The target was RimM, a bacterial ribosome maturation factor. Its site comprised several strands and adjoining loops, where aromatic and aliphatic side chains lay among acidic ones. All structures and outcomes described here were computed predictions, and none was tested experimentally.

Target sequence: MTKRICIGKITGPHGVKGLVKILPYCEDITLLEQVEDFEITLKNPSGKYMLAEIEGINTREAAEDIAGTELWISRDKLPDISDEDAFYIEDLVGLKAVDTDGKDAGTVIAVYNFGAGDLLEIKPPAGEAYLLPFTKDNVPEIEEARLIIACAE

Starting minibinder, 89 residues: SPINPLNNAILVFKVVNSEKLRKQVRKYLDNIKGYTEEGREYIETFRKILEMKTAKEVIKLLKKRKKKSKNLNVIYFYDKAIELLEAQQ

The two are predicted to dock like this:
Amino acid sequence: MTKRICIGKITGPHGVKGLVKILPYCEDITLLEQVEDFEITLKNPSGKYMLAEIEGINTREAAEDIAGTELWISRDKLPDISDEDAFYIEDLVGLKAVDTDGKDAGTVIAVYNFGAGDLLEIKPPAGEAYLLPFTKDNVPEIEEARLIIACAE
Amino acid sequence: SPINPLNNAILVFKVVNSEKLRKQVRKYLDNIKGYTEEGREYIETFRKILEMKTAKEVIKLLKKRKKKSKNLNVIYFYDKAIELLEAQQ
């Protein structure tokens, strides 16, 4: 299944010639020109919005008709990941965990980050998922296909 | 690793619905420091959520904070968290 990511939303028209206001949800706003289903040309920022032309949208009424539309991009159009970034946060999801004795400790099911490092959510083979900060003390070793965790629940 | 505002929004939904995760997030927040303006906004928002008892209170907080925010990732975070919480009501 190809994952899709929502990276912005058309919020309404700008002017009478079919320009739209886009609320970007992404830091790299150039990704908005690569969304599915629309041929978008970015023009200029306006406050928290990015103004854009969309092929086929040439009137205010047409722009109003598409207000509220979410803009999606396939994951395969994301910027390339370097070799050193191969264990990027999104690549950690689905990774197996074992404890330092080699016993099954579960699977990483999500990763969170508040700007202070990664916080892993791990579903153990039995019991409820728990949170584990991604630190050297908690995860002393990373192998090709699994994490070694030191403080299992 | 870059901040993923959708994942943070999902975590809001989870902590509203799980006392175990609330306790773990509280413990985590006690041990971290925000180094960026965006990160500090997530940390502060979660700290306030942990003081609340109902999804309705959390939704009200998120709508209020959204109106004051100028950071697009944080606005997306608020929108998605509100959407998830409203859908379960």
């Amino acid at each position: 299944m190809t994952k899709r990511i929502c990276i912005g939303k058309i919020t309404g028209p700008h002017g009478v010639k079919g320009l739209v206001k886009i609320l970007p949800y992404c830091e790299d706003i150039t990704l908005l020109e690569q969304v599915e289903d629309f041929e978008i040309t970015l023009k200029n920022p306006s406050g928290k919005y990015m103004l854009a032309e969309i092929e086929g949208i040439n009137t205010r009424e047409a722009a109003e008709d598409i207000a509220g539309t979410e803009l999606w991009i396939s994951r395969d159009k994301l910027p390339d990941i370097s070799d050193e970034d191969a264990f990027y946060i999104e690549d950690l999801v689905g990774l197996k965990a074992v404890d330092t004795d080699g016993k099954d400790a579960g699977t990483v099911i999500a990763v969170y980050n508040f700007g202070a490092g990664d916080l892993l959510e791990i579903k153990p083979p039995a019991g409820e998922a728990y949170l584990l900060p991604f630190t050297k003390d908690n995860v002393p070793e990373i192998e090709e296909a699994r994490l070694i965790i030191a403080c299992a629940e | 690793s870059p901040i993923n505002p959708l994942n943070n929004a999902i975590l809001v939904f989870k902590v509203v619905n799980s006392e175990k995760l609330r306790k773990q997030v509280r413990k985590y927040l006690d041990n971290i420091k925000g180094y960026t303006e965006e990160g500090r906004e997530y940390i502060e928002t979660f700290r306030k959520i942990l003081e609340m008892k109902t999804a309705k209170e959390v939704i009200k907080l998120l709508k209020k904070r959204k109106k004051k925010s100028k950071n697009l990732n944080v606005i997306y975070f608020y929108d998605k968290a509100i959407e998830l919480l409203e859908a379960q009501q």

In the starting model, target Phe114 was surrounded by binder Ile3, Asn8, Leu11, Tyr28, Leu29, Tyr42 and Phe46. The binder's first helix also met target Tyr112 and Glu121, while its second ran along target Tyr130, Leu131 and Pro133. Every mutant was a variant of the binder, made from the best design so far and compared with it.

The first mutant changed asparagine 8 to serine, leucine 29 to phenylalanine and tyrosine 35 to leucine. Asn8 had hydrogen-bonded to the backbone of target Asn113 and, like Leu29, touched target Phe114; Tyr35 had grazed target Gly115. This variant was predicted to lose affinity. Ser8 and Phe29 still met target Phe114, but the hydrogen bond disappeared, probably because serine was too short, and binder Tyr28 left target Pro133.

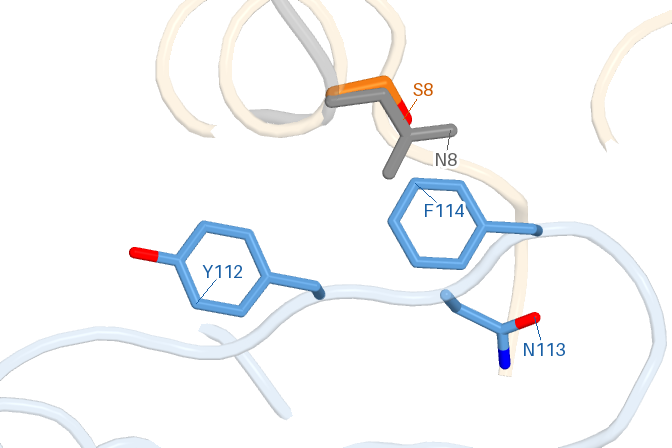
Asparagine 8 to serine, with the old side chain in gray, the new in orange, and target Tyr112, Asn113 and Phe114 in blue. These views use one predicted model apiece and draw its polar contacts as dashes; the text goes by what most predictions agree on, which may be fewer bonds.

Valine 25 to leucine, in the second helix, was paired with tyrosine 76 to phenylalanine, in the fifth. Val25 had scarcely reached target Leu131, and Tyr76 had rested on target Tyr25. Predicted affinity improved over the starting design, and both mutations were kept. In a shifted pose, Leu25 replaced Leu29 against target Phe114, Phe76 had no stable contact, and binder Lys20, Tyr28 and Thr36 gained hydrogen bonds to the target backbone. Leucine's longer reach may have helped, although neither mutation was tested alone.

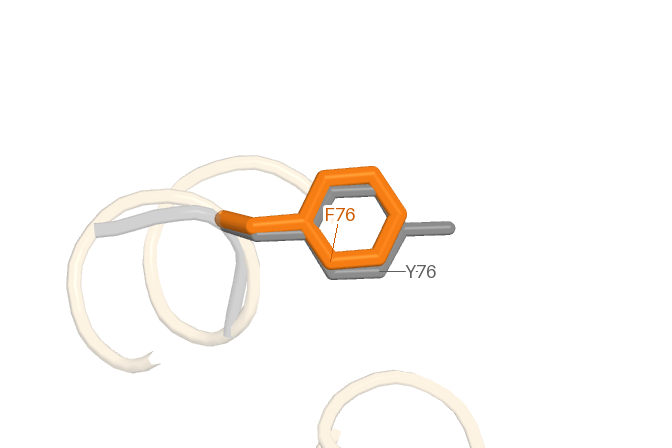
Tyrosine 76 to phenylalanine, with the old binder laid onto the new pose and no target residue near enough to draw.

Tyrosine 28 to phenylalanine came with leucine 61 to phenylalanine. Tyr28 had lain against target Phe114, Leu119 and Pro133 and bonded to the backbone of target Ala116 and Gly117; Leu61 had no lasting target contact. Modelled binding held, and the pair was not adopted. Phe28 retained the packing without the hydrogen bonds, suggesting that the ring mattered more than the hydroxyl, while Phe61 stayed unengaged.

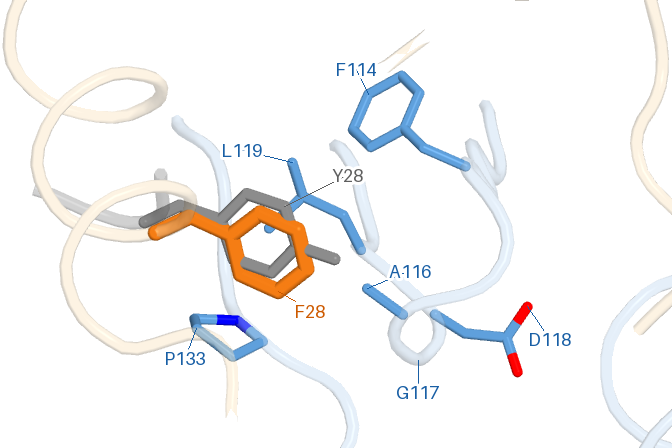
Tyrosine 28 to phenylalanine among target Phe114, Ala116, Gly117, Leu119 and Pro133.

The next mutant combined lysine 14 to tyrosine, lysine 20 to leucine and tyrosine 35 to histidine. Lys14 had formed a salt bridge with target Glu121 and a hydrogen bond with target Tyr112. Lys20 had bonded to the backbone of target Glu128, and Tyr35 to target Cys6 and Glu70. The variant lost a great deal of predicted affinity. The pose shifted and all those bonds vanished. Removing two positive charges beside acidic target residues was a plausible cause.

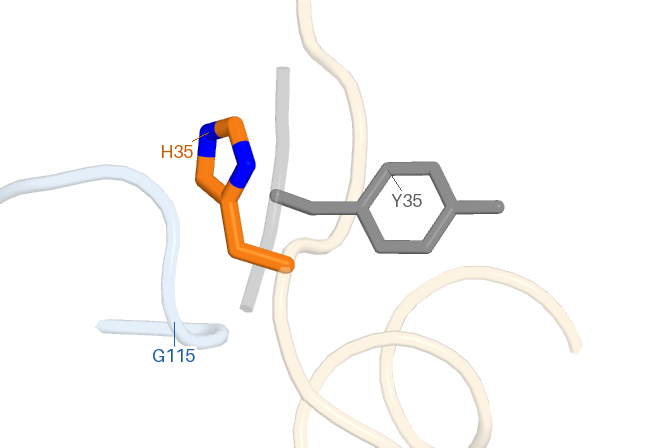
Tyrosine 35 to histidine near target Gly115, with the old binder laid onto the new pose.

Lysine 14 to glutamate reversed the charge facing target Glu121, while lysine 33 to arginine altered a loop residue that had skimmed target Cys6 and Tyr25 through Glu27. Computed affinity declined steeply from the best design so far. The pose moved, and Arg33 only brushed target Ala116. Glu14 still bonded to target Tyr112, so the likelier problem was repulsion replacing the salt bridge.

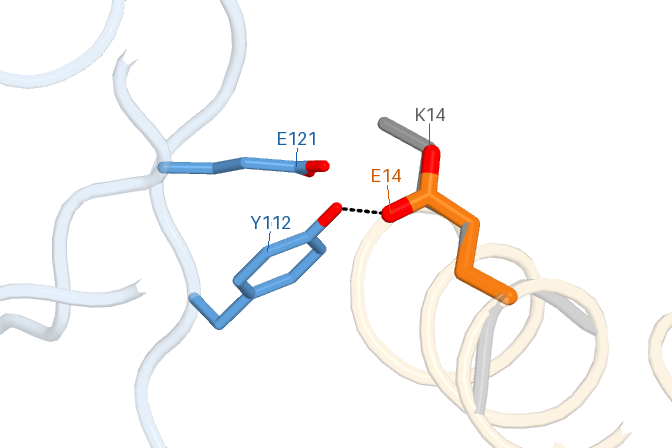
Lysine 14 to glutamate beside target Tyr112 and Glu121, with the binders superimposed.

Asparagine 8 to leucine, glutamine 24 to glycine and threonine 36 to serine changed residues that had bonded to the target backbone at Asn113, Leu131 and Gly115, respectively. Binding was predicted to hold, and none was carried forward. Only Ser36 preserved its bond. Leu8 lay against target Tyr112 and Phe114, and binder Leu25 reached target Leu131, so new nonpolar contact may have offset the losses.

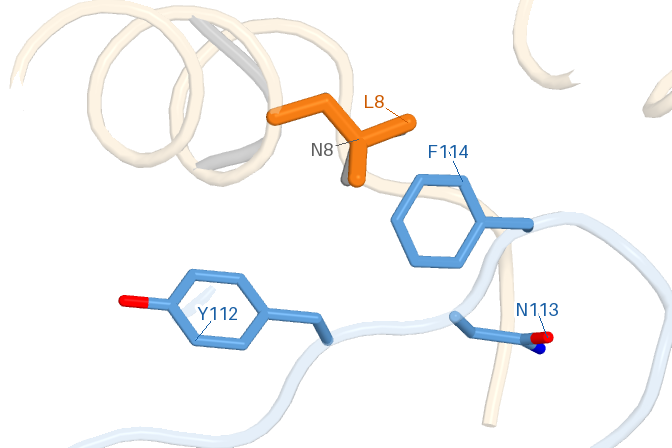
Asparagine 8 to leucine beside target Tyr112, Asn113 and Phe114, with the binders superimposed.

Glutamine 24 to glycine and tyrosine 28 to phenylalanine were then combined with asparagine 71 to aspartate. Gln24 had covered target Tyr130 and Leu131, Tyr28 had engaged the target's Phe114 loop, and Asn71 had lacked a stable target partner. This variant gained predicted affinity and became the best design so far. Phe28 traded its hydrogen bonds for packing against target Ala116. Gly24 made little contact, but binder Lys20 and Leu21 reached target Tyr130 and Ala129, respectively, and Asp71 remained unengaged. The second helix may have seated better, though no single mutation could be credited.

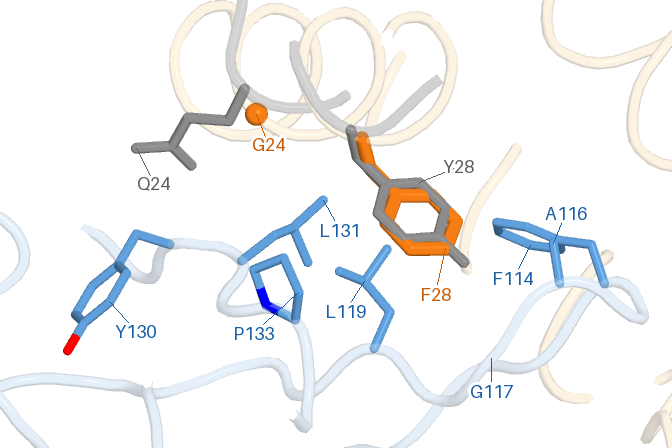
Tyrosine 28 to phenylalanine and glutamine 24 to glycine, with target Phe114, Ala116, Leu119, Tyr130, Leu131 and Pro133.

Asparagine 4 to histidine accompanied tyrosine 35 to phenylalanine, both in loops. Asn4 had grazed target Asn113, while Tyr35 had contacted target Cys6, Tyr25 and Glu70. Predicted affinity did not depart from the best design so far, which was retained. His4 bonded to target Glu90, and Phe35 kept its packing but lost the bond to target Glu70, which was apparently dispensable or compensated.

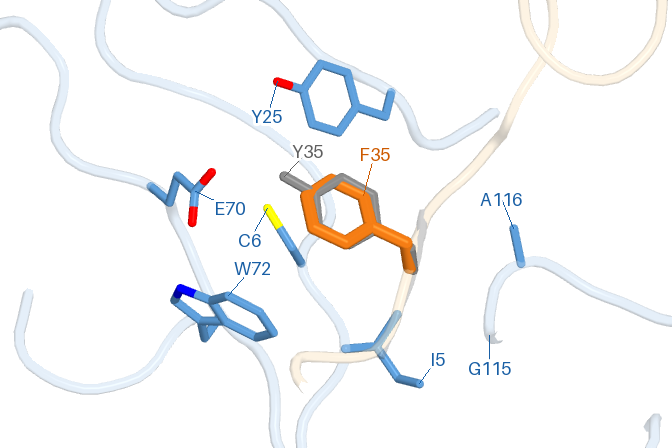
Tyrosine 35 to phenylalanine near target Cys6, Tyr25 and Glu70.

Another mutant changed leucine 11 to valine, phenylalanine 28 to tyrosine and lysine 33 to glutamate. Leu11 had touched target Tyr112 and Phe114, Phe28 the nonpolar patch around target Leu119, and Lys33, faintly, target Tyr25 through Glu27. Modelled binding worsened greatly. Val11 kept both partners, Tyr28 regained its backbone bonds, and Glu33 bonded to target Cys26 but sat close to target Glu27. Charge repulsion may have outweighed the added bonds, with possible costs from the other mutations.

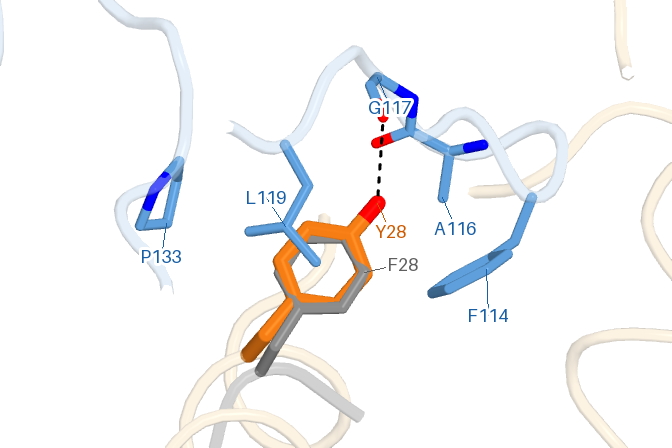
Phenylalanine 28 to tyrosine among target Phe114, Ala116, Gly117, Leu119 and Pro133.

Leucine 29 to methionine was tried with glutamate 37 to tyrosine. Leu29 had only brushed target Phe114, and Glu37, in the third helix, had leaned on target Trp72. The variant kept its predicted affinity and was not adopted. Met29 settled against target Phe114 while Tyr37 made no stable contact, so a gain and a loss may have cancelled.

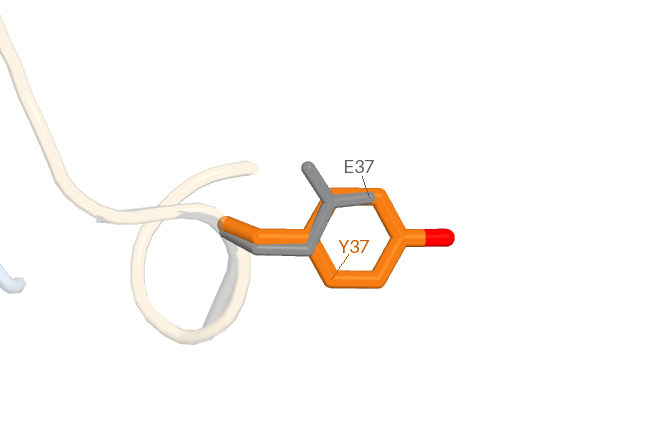
Glutamate 37 to tyrosine, with the binders superimposed and no target residue near enough to draw.

Threonine 36 to serine, arginine 40 to asparagine and phenylalanine 46 to tyrosine followed. Thr36 had touched target Ile5 and Gly115, Arg40 had paired with target Glu70, and Phe46 had met target Phe114. Computed affinity stayed level with the best design so far, which remained in place. In a shifted pose, Ser36 kept the backbone bond to target Gly115 and Tyr46 kept its packing. The salt bridge and binder Tyr35's bonds to target Cys6 and Glu70 disappeared, suggesting that this edge contributed little.

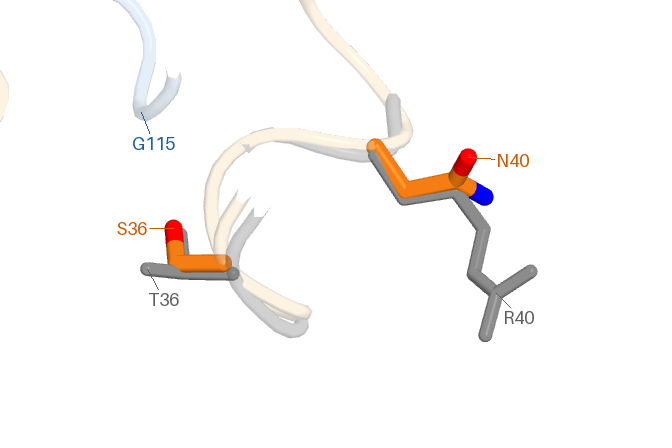
Threonine 36 to serine and arginine 40 to asparagine, with target Gly115 and the binders superimposed.

Leucine 21 to tyrosine was paired with glycine 34 to tryptophan. Leu21 had nestled among target Glu121, Ala129, Tyr130 and Leu131, and Gly34 had lightly touched several target residues, including Ile5 and Ala116. Binding was predicted to worsen. Tyr21 bonded to target Glu121 but left target Tyr130, while Trp34 met target Ile5, Ile81, Ala116 and Gly117. These richer contacts did not explain the decline.

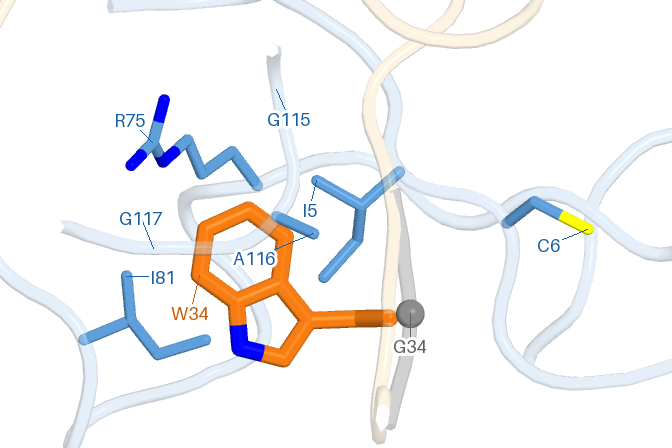
Glycine 34 to tryptophan near target Ile5, Ile81, Ala116 and Gly117.

Asparagine 8 to leucine, phenylalanine 28 to tyrosine and threonine 36 to serine altered residues that had contacted the target loop from Asn113 to Ala116. This variant lost predicted affinity. Leu8 exchanged its hydrogen bond for contact with target Tyr112, Tyr28 bonded to target Ala116 and Gly117, and Ser36 kept only its backbone bond. Because Leu8 and Ser36 had been tolerated earlier, the restored hydroxyl was a plausible but unproven cause.

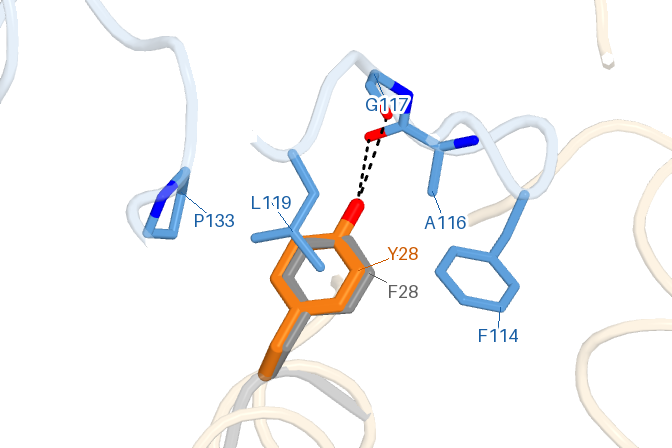
Phenylalanine 28 to tyrosine near target Phe114, Ala116, Gly117, Leu119 and Pro133, with the binders superimposed.

Leucine 21 to isoleucine came with arginine 40 to lysine. Leu21 had contacted target Glu121 and Ala129 through Leu131, and Arg40 had bridged to target Glu70. Modelled binding held, and neither mutation was kept. Ile21 preserved the same partners, whereas Lys40 lost the salt bridge, again implying that this charge pair mattered little.

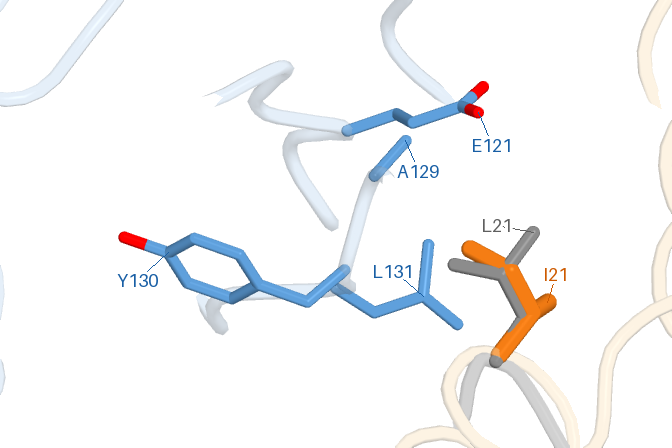
Leucine 21 to isoleucine among target Glu121, Ala129, Tyr130 and Leu131, with the binders superimposed.

Leucine 11 to proline, lysine 14 to glutamate and isoleucine 32 to valine were made together. Leu11 had touched target Tyr112 and Phe114, Lys14 target Glu121, and Ile32 target Ala116. Predicted affinity declined from the best design so far. Pro11 and Val32 retained those partners, but Glu14 faced a like charge and binder Phe28 left target Phe114. Repulsion probably contributed, and proline may have strained the first helix.

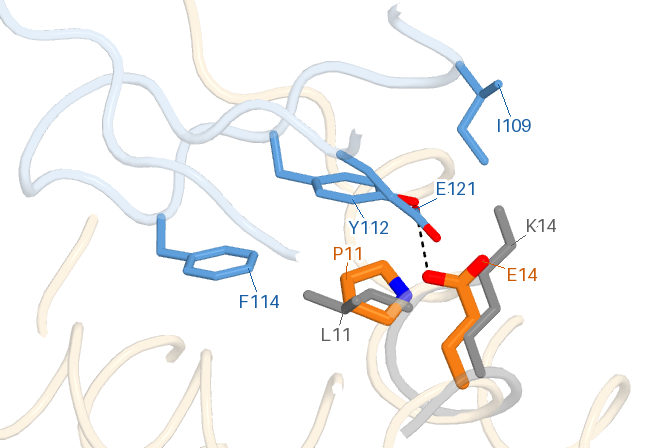
Lysine 14 to glutamate and leucine 11 to proline, with target Ile109, Tyr112, Phe114 and Glu121.

Leucine 25 to valine was combined with threonine 36 to proline. Leu25 had rested on target Phe114, and Thr36 had touched target Ile5 and shared a backbone hydrogen bond with target Gly115. The variant was predicted to lose affinity. Both positions kept their packing, but Pro36, which has no amide hydrogen, lost the bond. That loss may have mattered, although it could not be separated from the shortening at position 25.

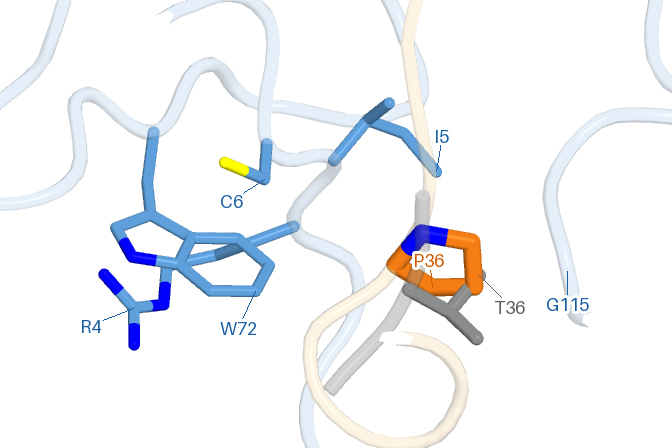
Threonine 36 to proline near target Ile5, Trp72 and Gly115.

The best design overall carried valine 25 to leucine, tyrosine 76 to phenylalanine, glutamine 24 to glycine, tyrosine 28 to phenylalanine and asparagine 71 to aspartate. It was predicted to bind far better than the starting design, and its interface was modelled with confidence.

Final sequence: SPINPLNNAILVFKVVNSEKLRKGLRKFLDNIKGYTEEGREYIETFRKILEMKTAKEVIKLLKKRKKKSKDLNVIFFYDKAIELLEAQQ

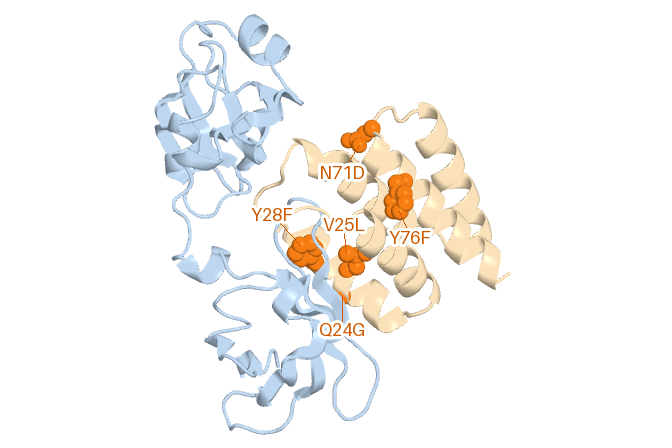
The final complex, with the target in pale blue, the binder in pale orange and side chains differing from the start as orange spheres.

Taken together, the predictions favored a binder that enclosed target Phe114 with nonpolar side chains, supplied by Ile3, Leu11, Leu25, Phe28 and Phe46, and set leucine or isoleucine at position 21 against target Ala129 through Leu131. Phenylalanine at 28 and glycine at 24 were favored in combination, alongside aspartate at 71. The preferred polar features were lysine at 14, opposite target Glu121, and a residue at 36 able to bond to the backbone of target Gly115, whereas bonds to target Glu70 appeared expendable. Although mutations always came in groups, the predictions argued most clearly against replacing binder Lys14 or placing acidic side chains near target Glu121 or Glu27, and more tentatively against proline at binder positions 11 and 36 or large aromatic residues at 21 and 34 together.